# Editing a minibinder against a PepSY domain

The target was a PepSY domain-containing protein from a Gammaproteobacteria bacterium.

Target sequence: MDNSEAIEILSEELDKYRGKAYSELKTLATGQPIGKEVRTYNDADYNVEVVVDWVDQPDGNIKVLAFIEDGEMRSFFPLSKQFIKTPEDTFLED

Starting binder: SVEDKIKEALSLVRAYEKYGMDVNEVKERIGKILEELSPEDAEEVLRHLQIAAYMMPDKEKREKMLAALKELAEEAEKRAEELAKANQ

In silico complex, binder last:
Amino acid sequence: MDNSEAIEILSEELDKYRGKAYSELKTLATGQPIGKEVRTYNDADYNVEVVVDWVDQPDGNIKVLAFIEDGEMRSFFPLSKQFIKTPEDTFLED
Amino acid sequence: SVEDKIKEALSLVRAYEKYGMDVNEVKERIGKILEELSPEDAEEVLRHLQIAAYMMPDKEKREKMLAALKELAEEAEKRAEELAKANQ
């Protein structure tokens, strides 16, 4: 897996979620992983999973967590990125 | 079943987070669970544990559990590689 390519893909996927308002992220806060396959222009396959869930309690801070792994190679500890969105539509870094 | 192993492993993560079980003891017991599993099942169990760990609110607890899971993942990866070579 090309780590720099994987990090770029992970950042792009997370940016889609960063662009969502808190009210929209709230509708997605199920705790269930949402998976997708990403194929690059050089025919590399990646699997991305995104989890949206409450940090402590409903109607509080929401954490968006994303993982990426090589679609062809087993990954026991995938690369990840995350952010926290507050009810005030601000971001926290953790 | 792998589902039962996921539940058992998650209860150990909760014991660490909620009830103060030592992280090294949790790591050892999860390691024994993973050793019994196929590489595919071990990967699945680890994925659930990683999600649970990342969601921990306490940064110190989260970092310690993730470090333990990283070591377990490295061990599982080595076992998977050795198994693949042995089955060639």

All structures and binding outcomes here came from computed predictions, not measurements.

## Trial 1

Binder glutamate 43, in helix 3, was changed to leucine. It had packed against the target's Arg74, Ser75 and Phe76, forming a salt bridge with Arg74 but lying near the like-charged Glu69.

Predicted affinity decreased, and the starting design remained the template for further edits. The variant could not be placed reliably, perhaps because leucine suited these charged surroundings poorly.

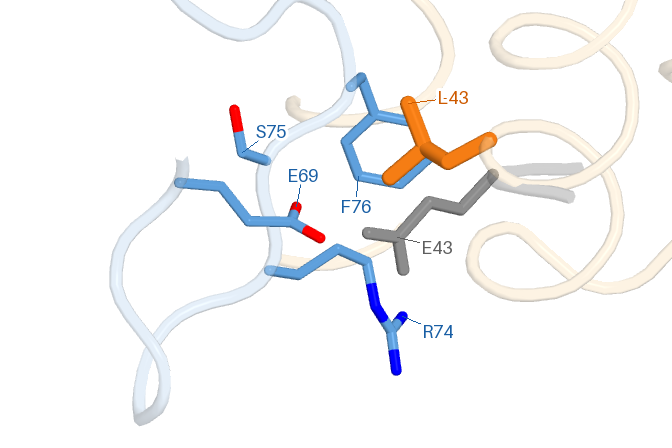
Glutamate 43 (gray) to leucine (orange), overlaid on the earlier pose, with target Glu69, Arg74, Ser75 and Phe76 (blue). These views use one predicted model apiece and draw its polar contacts as dashes; the text follows the consensus of the predictions, so the two can differ.

## Trial 2

In binder helix 4, lysine 59, which grazed the target's Asp94, became arginine.

Predicted affinity was essentially unchanged, so the template stayed. Arginine kept both the positive charge and the marginal contact.

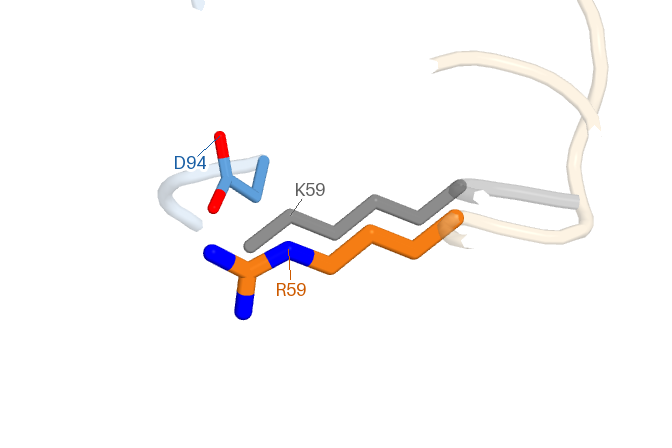
Lysine 59 to arginine beside target Asp94.

## Trial 3

Binder arginine 62, in helix 4, was changed to isoleucine. It had formed a salt bridge with the target's Asp94, close to the target's positive Lys63.

The edit decreased predicted affinity and was dropped. No dependable pose emerged. Isoleucine cannot form a salt bridge, suggesting that this attraction had outweighed any nearby repulsion.

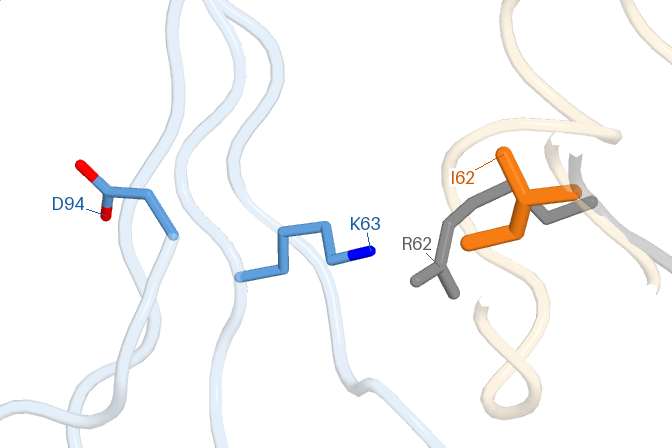
Arginine 62 to isoleucine near target Lys63 and Asp94.

## Trial 4

Three binder edits came together: isoleucine 30 to leucine, glutamate 43 to arginine and proline 57 to lysine. Ile30, in helix 2, had no steady target contact. Glu43 lay against the target's Arg74–Phe76 loop, and the binder's loop residue Pro57 against target Val55.

Predicted affinity increased, and all three entered the template. Leu30 still made no steady contact. Arg43 kept the loop packing, losing both the salt bridge to target Arg74 and the like-charge encounter with target Glu69. Lys57 formed a salt bridge with target Asp56, and binder Gln50 gained packing on target Phe67. Better charge matching may have helped, but no edit was isolated.

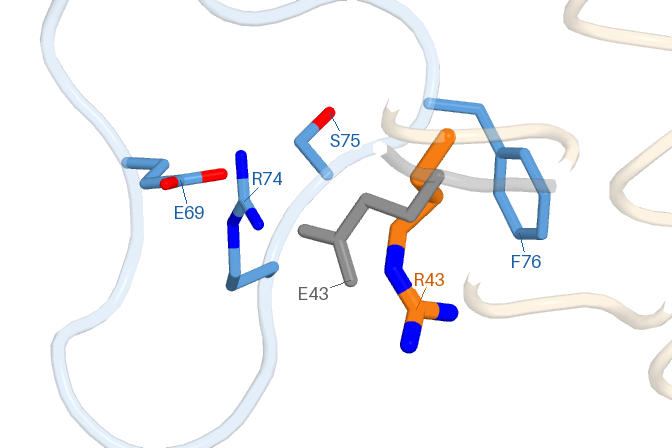
Glutamate 43 to arginine with target Glu69, Arg74, Ser75 and Phe76.

## Trial 5

Binder glutamine 50, in helix 3, became histidine. It had rested against the target's Phe67 and Phe77.

A decrease in predicted affinity left the template as it was. Histidine touched the same rings, but binder Arg47 lost its salt bridge with target Glu69 while gaining packing on target Glu49. In this setting, the rigid ring may have disturbed its neighbors.

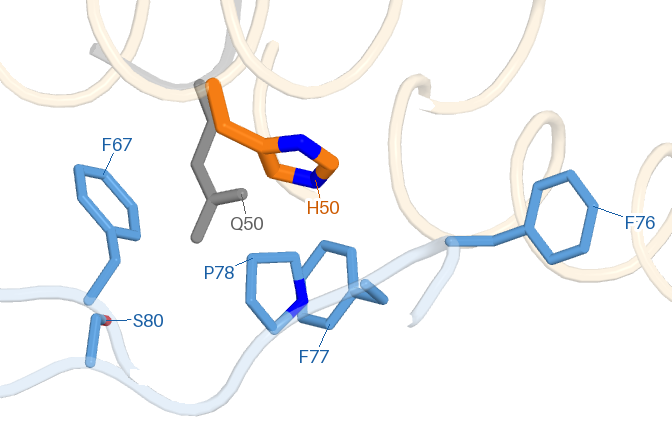
Glutamine 50 to histidine among target Phe67, Phe76, Phe77, Pro78 and Ser80.

## Trial 6

Binder methionine 55, in helix 3, was changed to glutamate. It had packed on the target's Asp53 and Lys63.

Predicted affinity decreased sharply, and the edit was discarded. Glu55 formed a salt bridge with target Lys63, and binder Gln50 gained hydrogen bonds. However, methionine's packing vanished, as did binder Tyr54's backbone hydrogen bond to Lys63. The new charge probably compensated poorly, especially near the target's acidic Asp53.

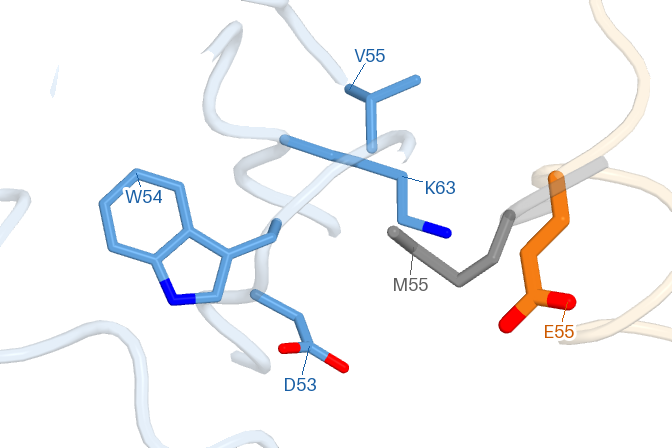
Methionine 55 to glutamate with target Asp53, Trp54, Val55 and Lys63.

## Trial 7

In binder helix 4, glutamate 77, which lay against the target's Phe76, became lysine.

Predicted affinity held about level, and the template was retained. Lysine packed on the same ring, so the contact probably depended on the side chain's carbon stem more than its charge.

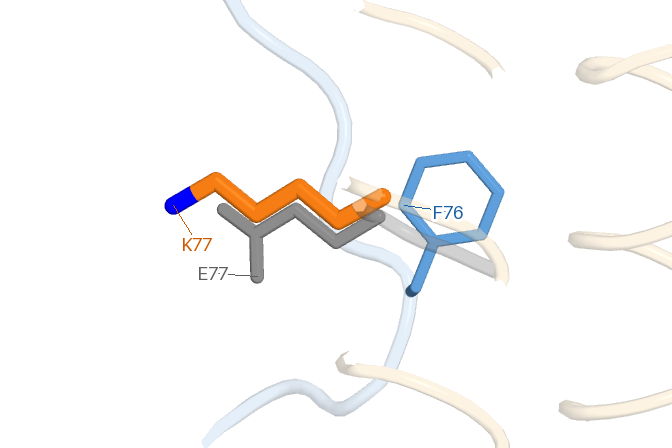
Glutamate 77 to lysine against target Phe76.

## Trial 8

Binder glutamine 50 became histidine, and tyrosine 54 became glutamate, both in helix 3. Gln50 had touched the target's Phe67 and Phe77. Tyr54 had packed on target Leu65, Phe67 and Ser80, with a hydrogen bond to Ser80 and a backbone hydrogen bond to Lys63.

Predicted affinity increased greatly, making this the new template. His50 added target Pro78 to its contacts. Glu54 kept the hydrogen bonds and Leu65 packing but left Phe67, while binder Lys57 gained packing on target Val55. Since histidine alone had been unfavorable, the gain came from Glu54 or from the pairing. Removing the bulky tyrosine may have let histidine settle.

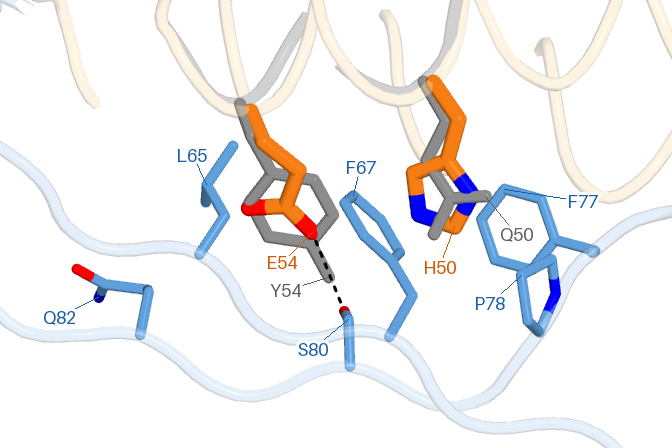
Tyrosine 54 to glutamate and glutamine 50 to histidine, with target Leu65, Phe67, Phe77, Pro78, Ser80 and Gln82.

## Trial 9

The binder edits were glutamate 54 to asparagine, leucine 66 to methionine and alanine 73 to glutamate. Glu54 had contacted the target's Lys63, Leu65 and Ser80. In helix 4, Leu66 had brushed target Phe77, and Ala73 had packed on target Phe76 and Phe77.

The set was dropped after a large decrease in predicted affinity. The pose was too uncertain to interpret. Asparagine may have been too short, or glutamate unwelcome against the aromatic rings.

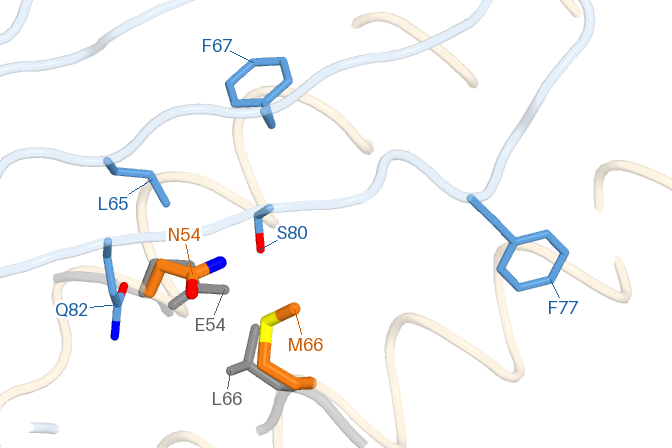
Glutamate 54 to asparagine and leucine 66 to methionine, with target Leu65, Phe67, Phe77, Ser80 and Gln82.

## Trial 10

Binder arginine 43, packed along the target's Arg74, Ser75 and Phe76, was changed to lysine.

This increased predicted affinity, and lysine joined the template. It left Ser75 but kept the other packing and hydrogen-bonded to the backbone of target Arg74. Its compact charged tip probably fitted the loop better.

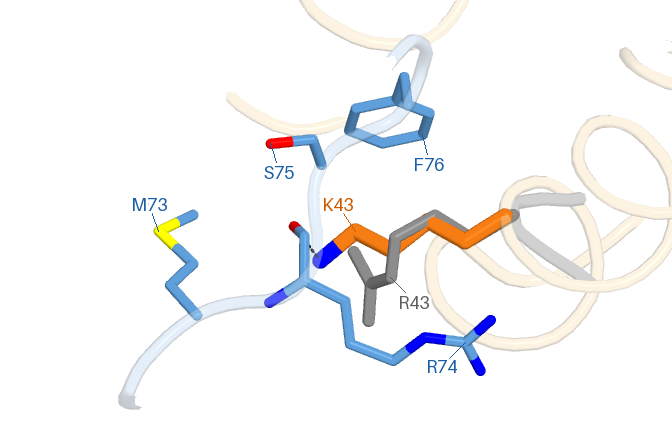
Arginine 43 to lysine beside target Met73, Arg74, Ser75 and Phe76.

## Trial 11

Binder methionine 56 became valine, alanine 73 became leucine and glutamate 77 became alanine. Met56, in a loop, had skimmed the target's Lys63. Ala73 had touched target Phe76 and Phe77, and Glu77 had touched Phe76.

Predicted affinity decreased steeply, so none was kept. Val56 made no steady contact, while Leu73 and Ala77 both left target Phe76 and met target Met73. Binder Lys43 gained a salt bridge with target Glu69 but lost its hold on Arg74 and Phe76. The larger leucine may have displaced this loop, though the edits were not separated.

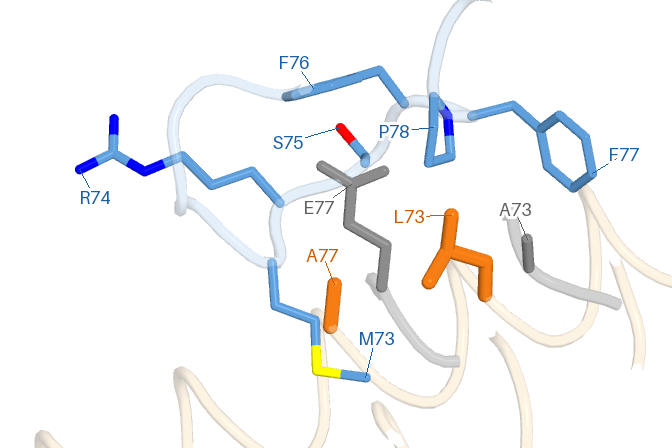
Alanine 73 to leucine and glutamate 77 to alanine, with the target loop from Met73 to Pro78.

## Trial 12

In binder helix 4, leucine 69, which lightly touched the target's Phe77, became tyrosine.

The template stood, as predicted affinity decreased markedly. Tyrosine only brushed target Phe76 and Pro78. Binder His50 lost target Phe77 and Pro78, and binder Arg47 lost its salt bridge with target Glu69. The added bulk probably disrupted neighboring contacts.

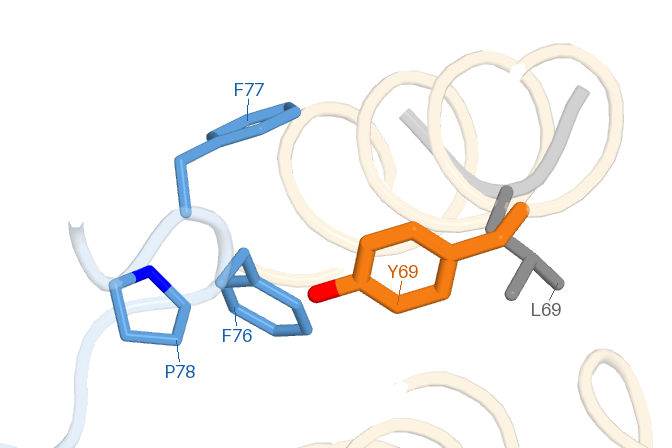
Leucine 69 to tyrosine near target Phe76, Phe77 and Pro78.

## Trial 13

Binder histidine 50, nestled against the target's Phe67, Phe77 and Pro78, was changed to tyrosine.

A large decrease in predicted affinity ruled out the edit. Tyrosine kept those contacts and hydrogen-bonded to target Ser80, and further hydrogen bonds appeared elsewhere. However, binder Lys43 lost its packing and hydrogen bond with target Arg74. The larger ring may have shifted the fit of helix 3.

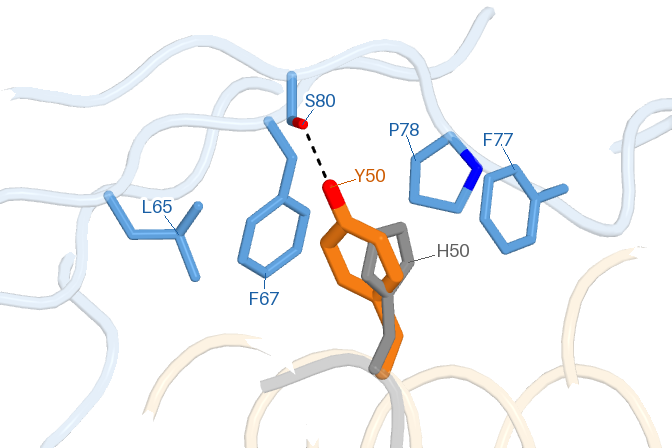
Histidine 50 to tyrosine among target Leu65, Phe67, Phe77, Pro78 and Ser80.

## Trial 14

Binder lysine 43 became arginine, and histidine 50 became phenylalanine. Lys43 had held the target's Arg74 and Phe76, and His50 its Phe67, Phe77 and Pro78.

Predicted affinity decreased greatly, and neither edit was adopted. Both new residues kept their predecessors' contacts, but binder Glu54 lost its hydrogen bond to target Ser80. Arginine had already trailed lysine, and the larger, nonpolar ring may have added a cost. The contacts explained little of so large a drop.

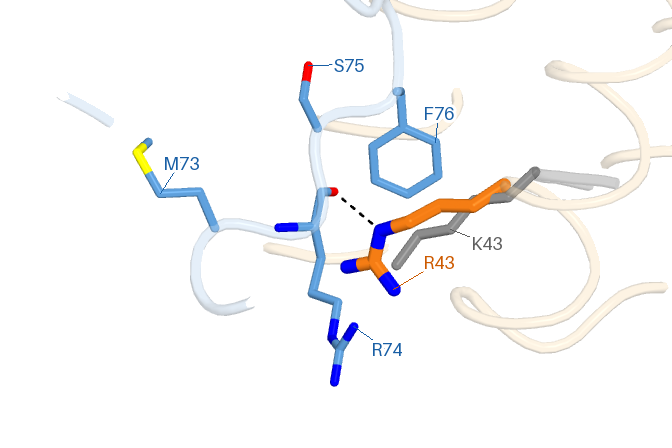
Lysine 43 to arginine beside target Met73, Arg74, Ser75 and Phe76.

## Trial 15

The binder edits were tyrosine 19 to asparagine, lysine 43 to methionine and arginine 62 to glutamine. Tyr19, in helix 1, had no steady target contact. Lys43 had hydrogen-bonded to the backbone of target Arg74, and Arg62 had paired with target Asp94.

Together they decreased predicted affinity sharply and were discarded. Asn19 stayed off the interface. Met43 packed on target Arg74 and Phe76 without the hydrogen bond, and Gln62 merely grazed target Lys63. Both polar losses probably mattered, consistent with trials 1 and 3.

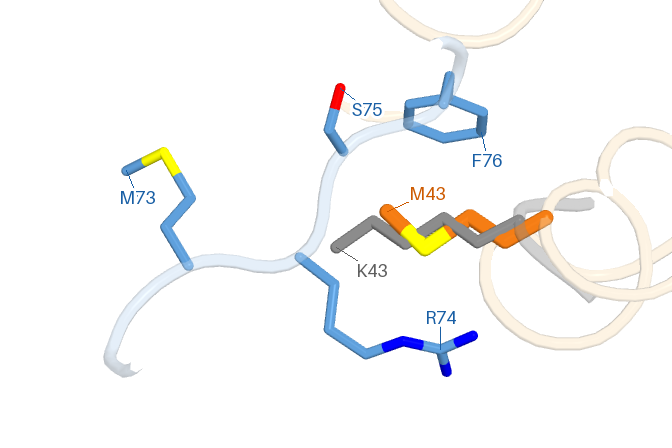
Lysine 43 to methionine beside target Met73, Arg74, Ser75 and Phe76.

## Trial 16

Binder histidine 50 became asparagine, and lysine 70, in helix 4, became histidine. Both had packed on the target's Phe77, with His50 also touching its Phe67 and Pro78.

Predicted affinity showed a large decrease, leaving the template unchanged. Asn50 retained only Phe67, and His70 scarcely reached Phe77. Binder Lys43 lost its hydrogen bond, and binder Arg47 its salt bridge with target Glu69. Uncovering Phe77 may have loosened the wider interface.

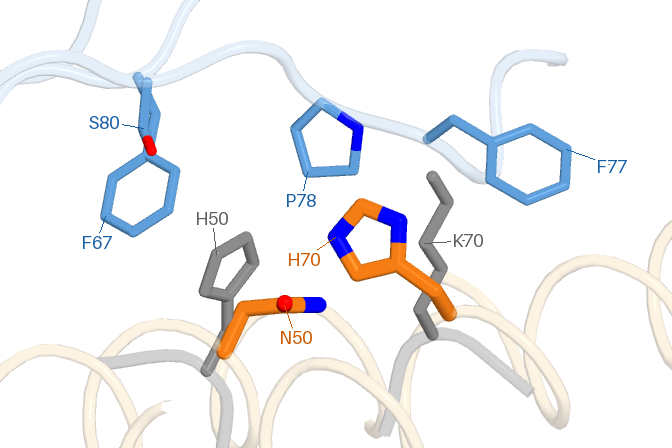
Histidine 50 to asparagine and lysine 70 to histidine, with target Phe67, Phe77, Pro78 and Ser80.

## Trial 17

Binder lysine 43 became arginine, histidine 50 became phenylalanine and glutamate 54 became arginine. The old residues had contacted, respectively, the target's Arg74 and Phe76; Phe67, Phe77 and Pro78; and Lys63, Leu65 and Ser80.

Predicted affinity decreased heavily, and the set was dropped. Arg43 and Arg54 preserved the old contacts, but Phe50 kept only target Phe77. That lost packing may have contributed. The first two edits had already fared badly together, so Arg54's own effect remained unclear.

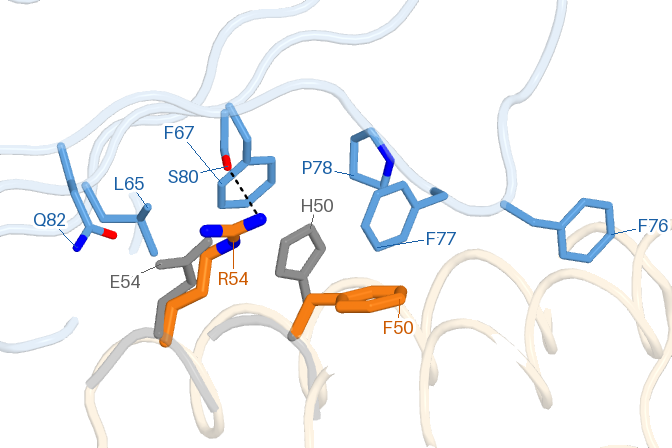
Glutamate 54 to arginine and histidine 50 to phenylalanine, with target Leu65, Phe67, Phe76, Phe77, Pro78, Ser80 and Gln82.

## The best design and its lessons

The design from trial 10 was best overall, with a confidently modelled interface and predicted affinity far above the start. It carried Leu30, Lys43, His50, Glu54 and Lys57.

Final binder: SVEDKIKEALSLVRAYEKYGMDVNEVKERLGKILEELSPEDAKEVLRHLHIAAEMMKDKEKREKMLAALKELAEEAEKRAEELAKANQ

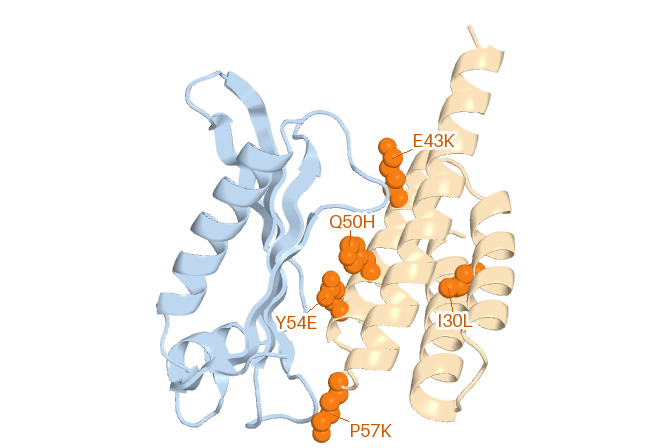
The final complex, with the target pale blue, the binder pale orange and the side chains changed from the start as orange spheres.

The predictions favored close coverage of the target's Phe67, Phe76, Phe77 and Pro78 by binder helices 3 and 4. At binder position 50 they preferred histidine, when paired with a Glu54 that hydrogen-bonded to target Ser80. Binder Leu46, Ile51, Lys70 and a small Ala73 supplied further packing, while uncharged Met55 covered target Asp53 and Lys63.

Around this patch, the favored binder side chains were long and positive: Lys43 reaching the backbone of target Arg74, Arg47 pairing with target Glu49 and Glu69, Lys57 with target Asp56, and Arg62 with target Asp94. Binder position 59 accepted lysine or arginine, and position 77 either charge.

The predictions argued against nonpolar replacements at binder positions 43 and 62, glutamate at 55, and larger rings at 50 or 69. New contacts did not ensure higher predicted affinity when established ones were lost.